The target is the Mce-associated membrane protein of Aeromicrobium sp. Root495.

Target sequence: MLANVAFLVVQDPSADALSEDEQTALTSAEARVGAMLTFSHSDLQADLSVARSNATGSFQKKYSRLLDSIVASSAGREKVTTRSVVTSAGVERTRGSSVTVLALVRSTTTVGSRKPAAEQLQLRVTLRPVQGQWLISDLRPI

Starting antibody Fv, each chain numbered sequentially: VH: QVQLVQSGAEVAKPGTSVKLSCKASGYTFVFTEIQWVKQRPGQGLEWIGTIRPVDGRIGYAQKFQGKATLTADKSSKTVYMHLSSLASEDSAVYYCARSPYILIFQNEYWGQGTSVTVSS VL: DIVMTQSHLSMSTSLGDPVSITCKASQDIYGLLAWYQQKPGQSPRRLIYSAFFQAIGVPDRFTGSGAGTDFTFTISSVQAEDLAVYYCQQYWQTPYTFGGGTKLEIK

The predicted pose of the binder on its target:
Amino acid sequence: MLANVAFLVVQDPSADALSEDEQTALTSAEARVGAMLTFSHSDLQADLSVARSNATGSFQKKYSRLLDSIVASSAGREKVTTRSVVTSAGVERTRGSSVTVLALVRSTTTVGSRKPAAEQLQLRVTLRPVQGQWLISDLRPI
Amino acid sequence: QVQLVQSGAEVAKPGTSVKLSCKASGYTFVFTEIQWVKQRPGQGLEWIGTIRPVDGRIGYAQKFQGKATLTADKSSKTVYMHLSSLASEDSAVYYCARSPYILIFQNEYWGQGTSVTVSS
Amino acid sequence: DIVMTQSHLSMSTSLGDPVSITCKASQDIYGLLAWYQQKPGQSPRRLIYSAFFQAIGVPDRFTGSGAGTDFTFTISSVQAEDLAVYYCQQYWQTPYTFGGGTKLEIK
């Protein structure tokens, strides 16, 4: 005699699978944010050109002005070297053609020849598609 | 998380001195440059000087040369400001803060301020 | 020493209106400028660094602009809690001088 009376409530998990665009934007943010926040005093001009290419729009102009300040500072002050890696990232939202990513970044900075110091950054990254690439249109701490 | 905690209020007589402290707590003290800022009642912010605790590099505003002396104790993560020959114009709130630096997305830290009152 | 001049000691505005506060450096500071808000009885709070970038937790209505020696801090839509004194500070070279401050008053 087998009596099996079981009512299972099957809850469909709301797995928010990323769209193809969201996955591409997320991957781009992971690569580009690290590159944009990495500065080496030994090849400063080449690094800055690559860094500018990761950004777009009015943010690119603002970011380029920051890079100019770093160059000026290196010429007249102790040199700054920063290495940055995105350690974790996820899509926050998509709105129109823009994707917003939340990123954790480990940034290690060396000033002159002193021992490096590490900082953790929490960033909101906004990306837009530009000619088949996802570029950074805004980058803010949170 | 880094915080800057300043020593308590001081009441002092003219001609004496006081030593104010500013203690950092948290992991990222190593390359922090600490600035000191004066604010008299109802007046603006006035930069006094800066110290980098790692190596003791110091800068002073000319007005405070000889008035203020900055020192650091790396092991306790504490910076000090000694104010000498106190006069009524030294009555103010004194802040310590992380100096701004050329890095994208710098974290900011300000102490709560220390009130110094010089009275006869 | 680099002199930082805020030409207005005070400004009066209405809720929801934009306001801009200016700061002029006596020499090029290469964009190394911060803007601070100080409310009565509080420590200063940095809103803008490197002339353009918002500090952590700073609302979008606060922006900075400028180049060379001329810098502007803008509140796009003034809120009641924006009653404060606003200071610029250059950090290109020591002494890291402050502007004289601009008091924002809300009508």
């Amino acid at each position: 005699m087998l009596a099996n009376v079981a009512f299972l409530v099957v809850q469909d998990p709301s797995a928010d699978a990323l769209s193809e665009d969201e996955q591409t934007a997320l991957t781009s943010a992971e690569a580009r944010v690290g590159a944009m926040l990495t500065f080496s005093h030994s090849d400063l001009q080449a690094d800055l050109s690559v860094a500018r290419s990761n950004a777009t729009g009015s943010f690119q102009k603002k970011y380029s002005r920051l890079l100019d300040s770093i160059v000026a500072s290196s010429a007249g002050r102790e040199k700054v070297t920063t290495r940055s890696v995105v350690t974790s990232a996820g899509v926050e939202r998509t709105r129109g053609s823009s994707v917003t990513v939340l990123a954790l970044v480990r940034s290690t900075t060396t000033v002159g020849s002193r021992k490096p110091a590490a900082e953790q950054l929490q960033l909101r990254v906004t990306l837009r598609p530009v000619q088949g690439q996802w570029l950074i249109s805004d980058l803010r701490p949170i | 998380q880094v915080q800057l905690v300043q020593s308590g209020a001081e009441v002092a007589k003219p001609g004496t001195s006081v030593k104010l402290s500013c203690k950092a707590s948290g992991y990222t003290f190593v390359f922090t440059e600490i600035q000191w800022v004066k604010q008299r009642p109802g007046q603006g912010l006035e930069w006094i000087g800066t110290i980098r605790p790692v190596d003791g590099r110091i800068g002073y505003a000319q007005k405070f040369q000889g008035k203020a002396t900055l020192t650091a104790d790396k092991s306790s993560k504490t910076v000090y400001m000694h104010l000498s020959s106190l006069a009524s114009e030294d009555s103010a709130v004194y802040y310590c803060a992380r100096s701004p630096y050329i890095l994208i997305f710098q974290n900011e830290y300000w102490g709560q301020g220390t009130s110094v009152t010089v009275s006869s | 020493d680099i002199v930082m001049t805020q030409s207005h000691l005070s400004m009066s505005t209405s809720l929801g209106d934009p306001v801009s506060i200016t700061c002029k450096a006596s020499q090029d500071i290469y964009g190394l400028l911060a803007w601070y808000q100080q409310k009565p009885g509080q420590s200063p709070r940095r809103l803008i660094y490197s002339a353009f970038f918002q500090a952590i937790g700073v609302p979008d209505r606060f922006t900075g602009s400028g180049a060379g020696t001329d810098f502007t801090f803008t509140i796009s839509s003034v809120q009641a809690e924006d009653l404060a004194v606003y200071y610029c500070q250059q950090y290109w070279q020591t002494p890291y001088t402050f502007g004289g401050g601009t008091k924002l008053e809300i009508k």

All structures and outcomes here are computed, not measured.

Round 1 swaps heavy F31L and light F52A. Heavy Phe31 rests on target Ala117, light Phe52 on target Lys62 and Arg65. Is the pair beneficial, detrimental or neutral?

Prediction: Beneficial, and it becomes the parent. Heavy Leu31 has no steady partner, and light Ala52 keeps only target Lys62. Both rings seem dispensable, though lost contacts don't explain a gain.

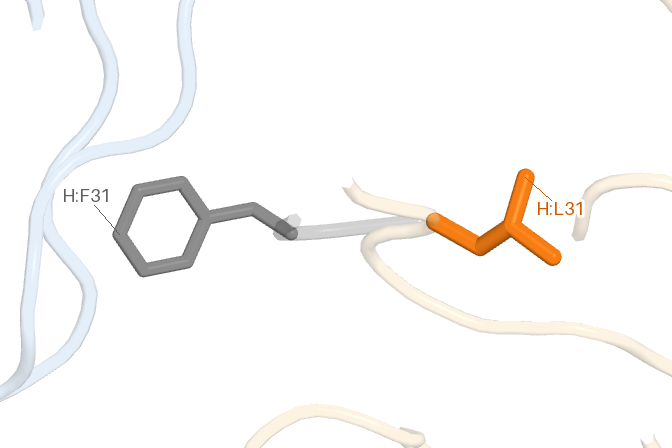
Heavy F31L, old side chain gray and new orange, with no target residue (otherwise blue) near enough to draw. Only one of the repeated predictions is pictured each time, with dashes for its possible hydrogen bonds; the text goes by what most predictions agree on, which may be fewer bonds.

Round 2 swaps heavy N107Y with light G31A and W92F. Heavy Asn107 hydrogen-bonds to target Glu119, light Gly31 grazes target Ser69, and light Trp92 meets target Ala72, Ser73 and Arg77. Does modelled binding change?

Prediction: Yes, it strengthens, and all three carry forward. Heavy Tyr107 reaches target Leu121 and bonds to the Gln120 backbone. Light Ala31 meets target Arg65 and makes a backbone bond to Ser69, while light Phe92 gives up target Arg77. Added nonpolar contact may help.

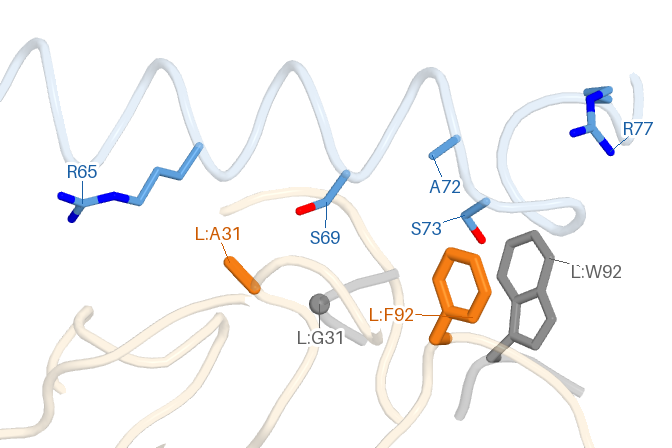
Light W92F and G31A near target Arg65, Ser69, Ala72, Ser73 and Arg77.

Round 3 swaps heavy V54Q and light F53Q. Heavy Val54 touches target Val111 and Arg114; light Phe53 lies against target Phe59, Lys62 and Leu66. Should we expect a gain in binding?

Prediction: No, a loss, so the parent stays. Heavy Gln54 bonds to the target's Lys115 backbone but leaves Val111, and light Gln53 only brushes target Leu139. Polar amides probably replace this hydrophobic contact poorly.

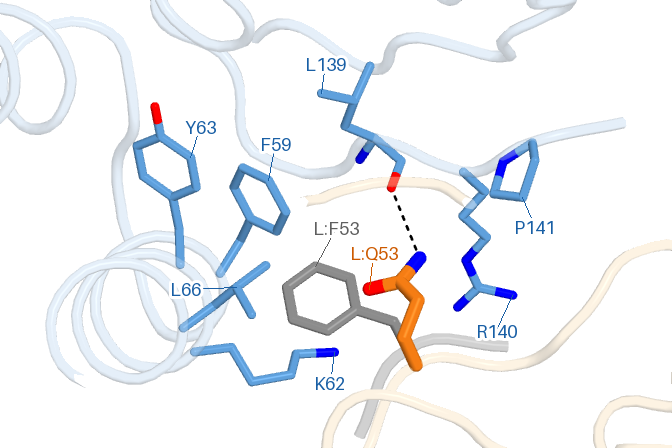
Light F53Q near target Phe59, Lys62, Leu66 and Leu139.

Round 4 swaps heavy Y107Q and light I56V. Heavy Tyr107 engages target Gln120 and Leu121, light Ile56 target Pro141 and Ile142. What happens to computed binding?

Prediction: It likely stays put, as does the parent. Light Val56 keeps both partners, while heavy Gln107 merely skims target Ile142. The tyrosine therefore looks inessential.

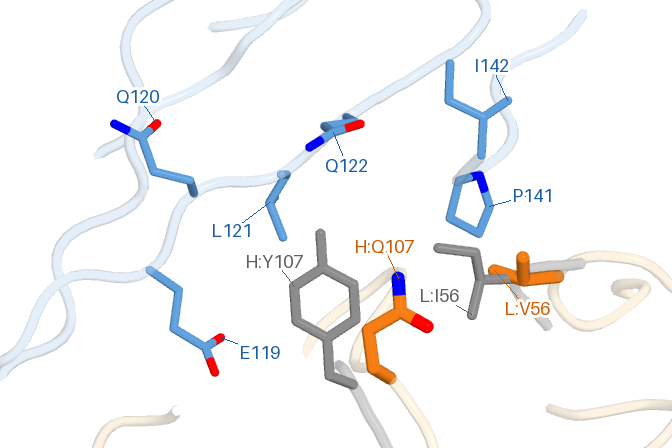
Light I56V and heavy Y107Q near target Gln120, Leu121, Pro141 and Ile142.

Round 5 swaps heavy D55M and Y107W. Heavy Asp55 grazes target Val111 and Arg114; heavy Tyr107 still engages target Gln120 and Leu121. Does the model give the target a stronger partner?

Prediction: No, a weaker one, which is dropped. Heavy Met55 settles against target Val111 and Arg114, but heavy Trp107 trades its old partners for target Pro141. Extra bulk may disturb neighbours, since heavy Val54 and Phe105 each lose a contact.

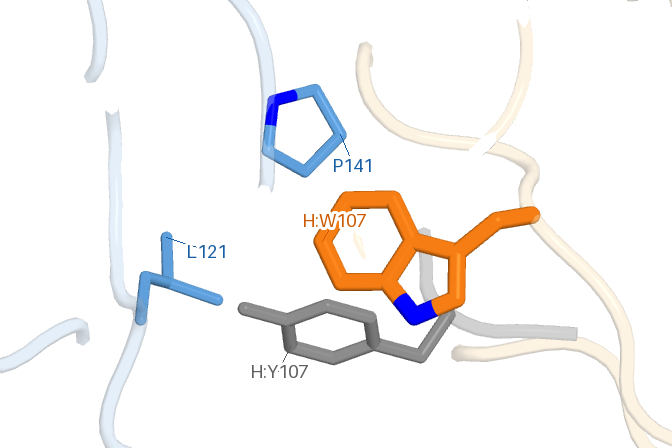
Heavy Y107W near target Leu121 and Pro141.

Round 6 swaps heavy I104V and light L32D. Heavy Ile104, in CDR-H3, nestles among target Leu37, Tyr63 and Leu66; light Leu32 touches target Ser69. Does predicted binding go down?

Prediction: Yes, sharply, so the parent stands. Heavy Val104 touches only target Phe39, and light Asp32 forms a salt bridge with target Arg77. That charge pair probably cannot repay an underfilled hydrophobic site.

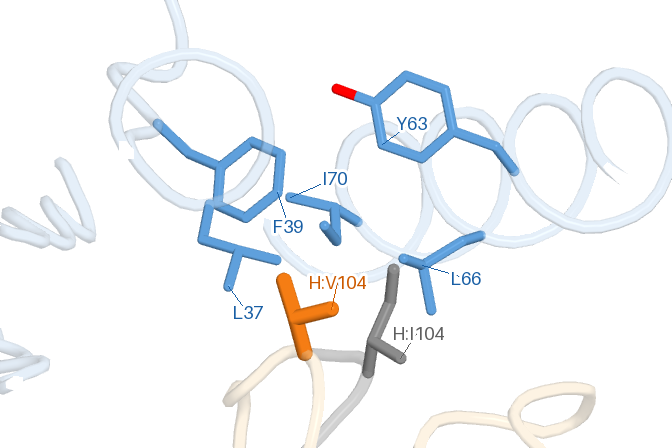
Heavy I104V near target Leu37, Phe39, Tyr63 and Leu66.

Round 7 swaps heavy P100V and L103A, both in CDR-H3. Heavy Pro100 has no steady partner; heavy Leu103 touches target Phe39 and Thr82. Which label fits: beneficial, detrimental or neutral?

Prediction: Beneficial, giving a new parent. Heavy Val100 also lacks a partner, and heavy Ala103 meets target Leu37. The pose shifts, bringing heavy Phe29 onto target Glu119 and heavy Val30 onto target Thr109 and Ala117. Removing proline's constraint or leucine's bulk may let the loop reseat.

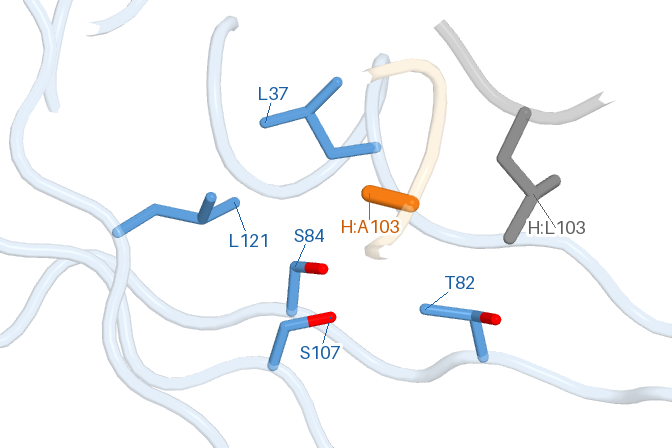
Heavy L103A near target Leu37, Thr82 and Leu121.

Round 8 swaps heavy I104W and light Q54E. Heavy Ile104 now contacts target Leu37, Phe39, Tyr63 and Leu66; light Gln54 hydrogen-bonds to target Arg140. Does this do anything to modelled binding?

Prediction: Not really, and neither is kept. Heavy Trp104 retains those partners and adds target Leu139 and a bond to the Met36 backbone. Light Glu54 forms a salt bridge with target Arg140. The site apparently accommodates a larger hydrophobe.

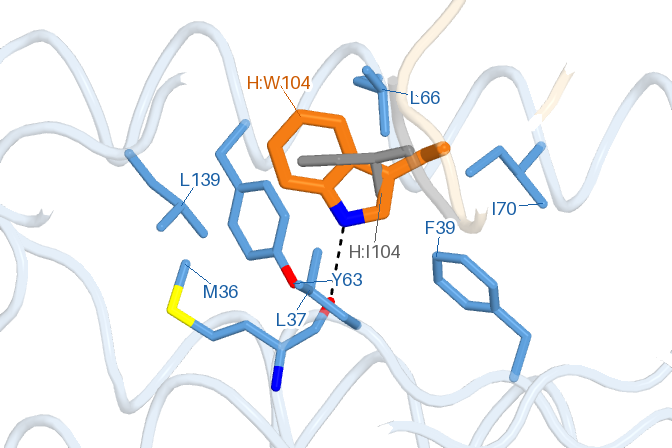
Heavy I104W near target Met36, Leu37, Phe39, Tyr63, Leu66 and Leu139.

Round 9 swaps heavy F29I and light Q93D. Heavy Phe29 leans on target Glu119; light Gln93 has no steady partner. Is this an expected gain-of-binding variant?

Prediction: No, it is neutral, leaving the parent unchanged. Heavy Ile29 keeps target Glu119 and light Asp93 stays unengaged, which probably explains why little changes.

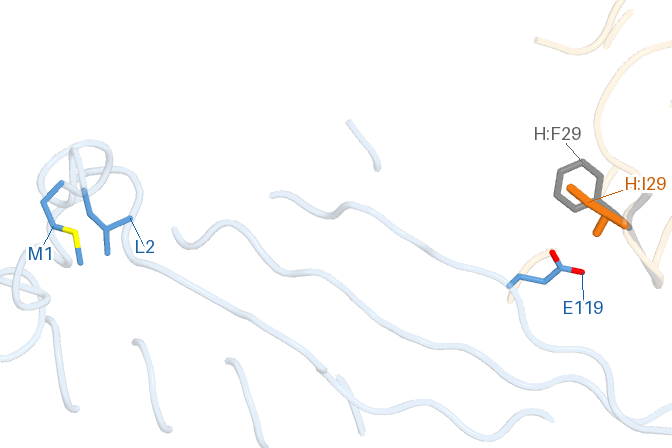
Heavy F29I near target Met1, Leu2 and Glu119.

Round 10 swaps heavy V30M and I102K. Heavy Val30 touches target Thr109 and Ala117 and makes a backbone bond to Glu119; heavy Ile102 touches target Glu119 and Leu121. Where does computed binding go?

Prediction: Likely down, so both are discarded. Heavy Met30 adds target Val111 but loses the backbone bond, and heavy Lys102 turns to hydrogen-bond with target Ser73. Loosening the hold around target Glu119 and Leu121 is a plausible cause.

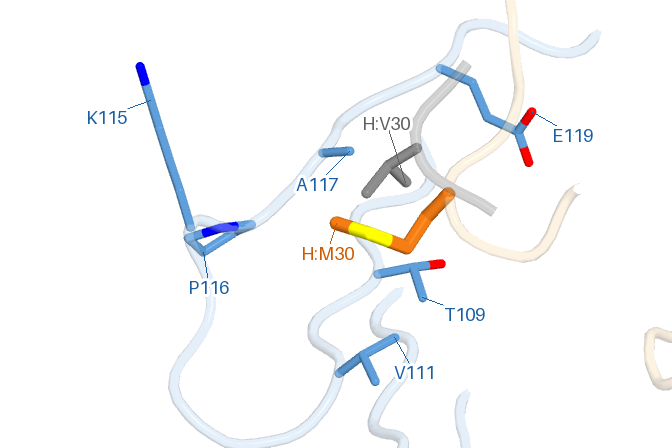
Heavy V30M near target Thr109, Val111, Ala117 and Glu119.

Round 11 swaps heavy F29I and F105Y with light Y30W. Heavy Phe29 touches target Glu119; heavy Phe105 sits among target Leu37, Leu121, Leu123, Leu139 and Pro141; light Tyr30 covers target Ser69 and Ala72. Is the modelled partner stronger?

Prediction: No, equivalent, and the parent remains. Each position keeps its partners. Heavy Tyr105 adds a bond to the target's Leu139 backbone, and light Trp30 adds target Asp68. Losses elsewhere, including light Gln54's bond to target Arg140, may offset these.

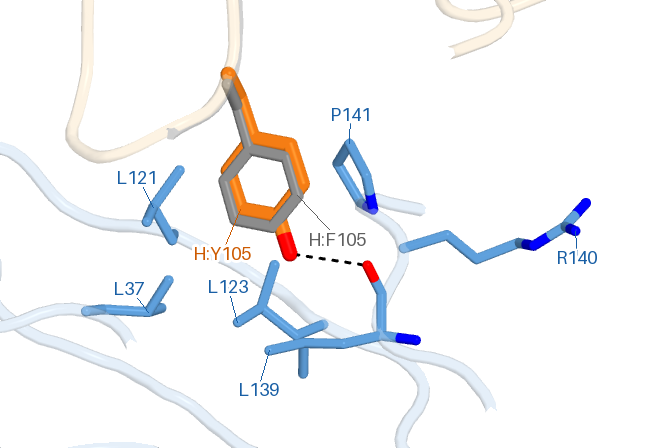
Heavy F105Y near target Leu37, Leu121, Leu123, Leu139 and Pro141.

Round 12 swaps heavy R52M with light L32H and F53I. Heavy Arg52 has no steady partner, light Leu32 touches target Ser69, and light Phe53 touches target Lys62 and Leu66. Does predicted binding fall?

Prediction: Yes, steeply, and none is kept. Heavy Met52 finds target Ser74, light His32 only grazes target Ala72, and light Ile53 adds target Arg65. The pose shifts and light Tyr30 loses target Ser69 and Ala72, so a disrupted grip on that helix may be responsible.

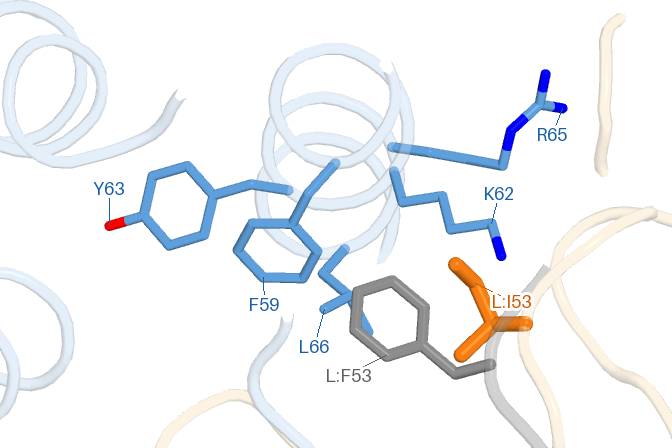
Light F53I near target Lys62, Arg65 and Leu66.

Round 13 swaps heavy V54I and light S50P. Heavy Val54 makes a backbone bond to target Arg114; light Ser50 brushes target Leu66. Beneficial, detrimental or neutral?

Prediction: Detrimental, so the parent holds. Heavy Ile54 adds contact with target Val111 and Arg114, and light Pro50 presses on target Leu66. Yet light Ala52, Gln54 and Ile56 each lose an interaction, suggesting that proline distorts CDR-L2.

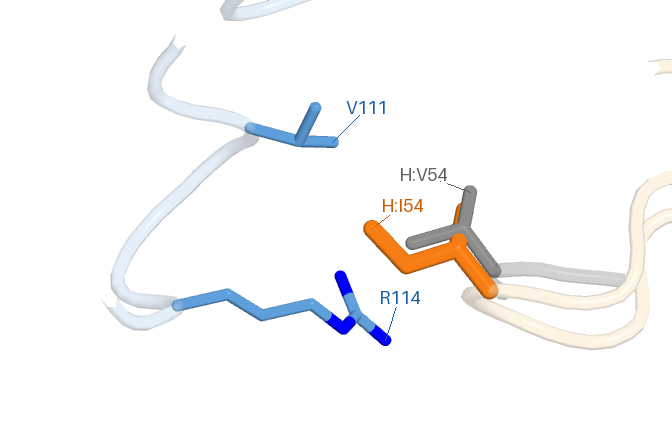
Heavy V54I near target Val111 and Arg114.

Round 14 swaps light Y30A, A31V and S50D. Light Tyr30 covers target Ser69 and Ala72, light Ala31 engages target Arg65 and Ser69, and light Ser50 brushes target Leu66. Is modelled binding affected?

Prediction: Yes, it weakens greatly, and the set is dropped. Light Ala30 loses target Ala72, light Val31 loses the backbone bond to target Ser69, and light Asp50 puts a charge against hydrophobic target Leu66. Any of these could contribute.

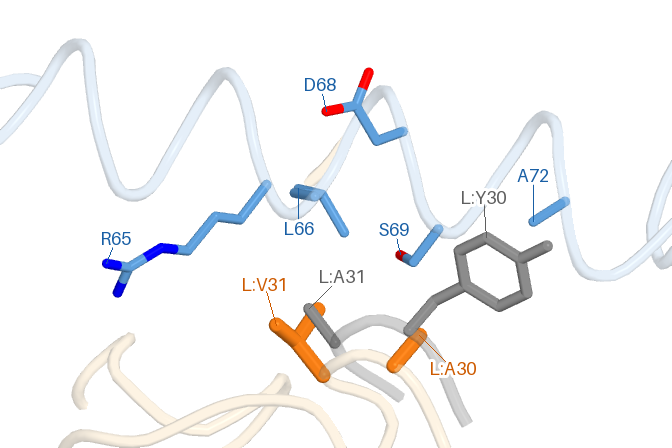
Light A31V and Y30A near target Arg65, Ser69 and Ala72.

Round 15 swaps heavy A103Y and light I56W. Heavy Ala103 touches target Leu37, light Ile56 target Pro141 and Ile142. Should this count as a computed gain in binding?

Prediction: No, a large loss, so the parent stays. Light Trp56 adds a bond to the target's Ile142 backbone. Heavy Tyr103 reaches target Phe39, but heavy Ile104 loses it. Crowding is plausible and fits the earlier gain that came with alanine at heavy 103.

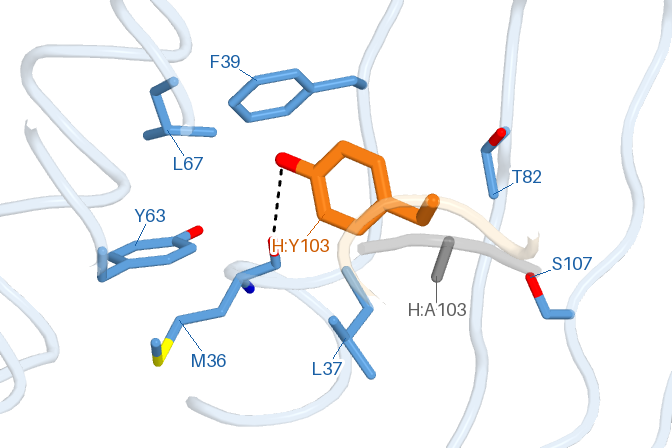
Heavy A103Y near target Leu37, Phe39 and Tyr63.

Round 16 swaps heavy F29Y and F105V with light F53D. Heavy Phe29 touches target Glu119, heavy Phe105 the target's leucine cluster and Pro141, and light Phe53 target Lys62 and Leu66. What happens to expected binding?

Prediction: It likely drops a long way, and none carries forward. The pose shifts, heavy Tyr29 disengages, and heavy Val105 misses target Leu139 and Pro141. Light Asp53 forms a salt bridge with target Lys62 but abandons Leu66. Lost hydrophobic burial probably outweighs the charge pair.

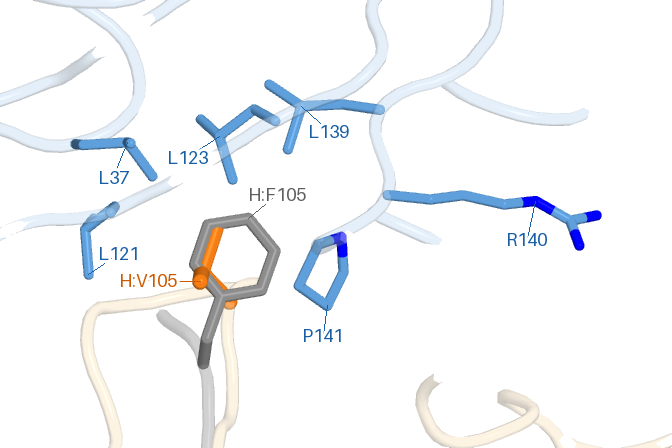
Heavy F105V near target Leu37, Leu121, Leu123, Leu139 and Pro141.

The best design comes from round 7 and is predicted to bind far better than the start. It carries heavy F31L, P100V, L103A and N107Y, and light G31A, F52A and W92F.

Its sequence: VH: QVQLVQSGAEVAKPGTSVKLSCKASGYTFVLTEIQWVKQRPGQGLEWIGTIRPVDGRIGYAQKFQGKATLTADKSSKTVYMHLSSLASEDSAVYYCARSVYIAIFQYEYWGQGTSVTVSS VL: DIVMTQSHLSMSTSLGDPVSITCKASQDIYALLAWYQQKPGQSPRRLIYSAAFQAIGVPDRFTGSGAGTDFTFTISSVQAEDLAVYYCQQYFQTPYTFGGGTKLEIK

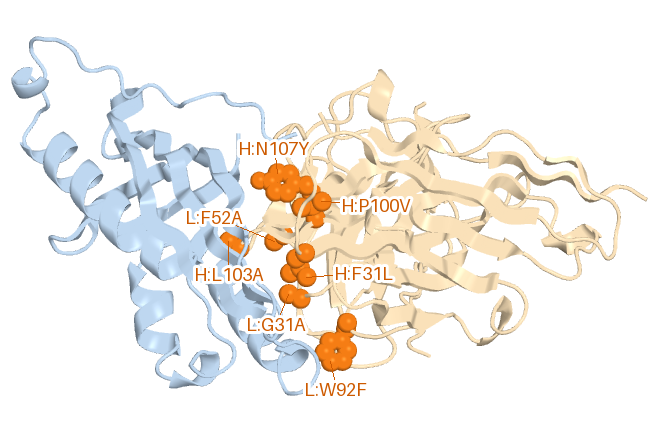
The final complex, target pale blue and binder pale orange, with changed side chains as orange spheres.

Because swaps always came in groups, single-position preferences are inferences. The predictions favor a hydrophobic CDR-H3: isoleucine or tryptophan at heavy 104 against target Leu37, Phe39, Tyr63 and Leu66, an aromatic at heavy 105 among the target's leucines and Pro141, and a small residue at heavy 103. Heavy Val30 and Ile102 hold the target strand around Glu119. Along the target helix from Lys62 to Ala72, the predictions favor an aromatic at light 30, alanine at light 31 and 52, leucine at light 32 and phenylalanine at light 53. They disfavor shrinking the hydrophobic anchors, adding bulk at heavy 103, placing proline or aspartate at light 50, and trading nonpolar contact for salt bridges.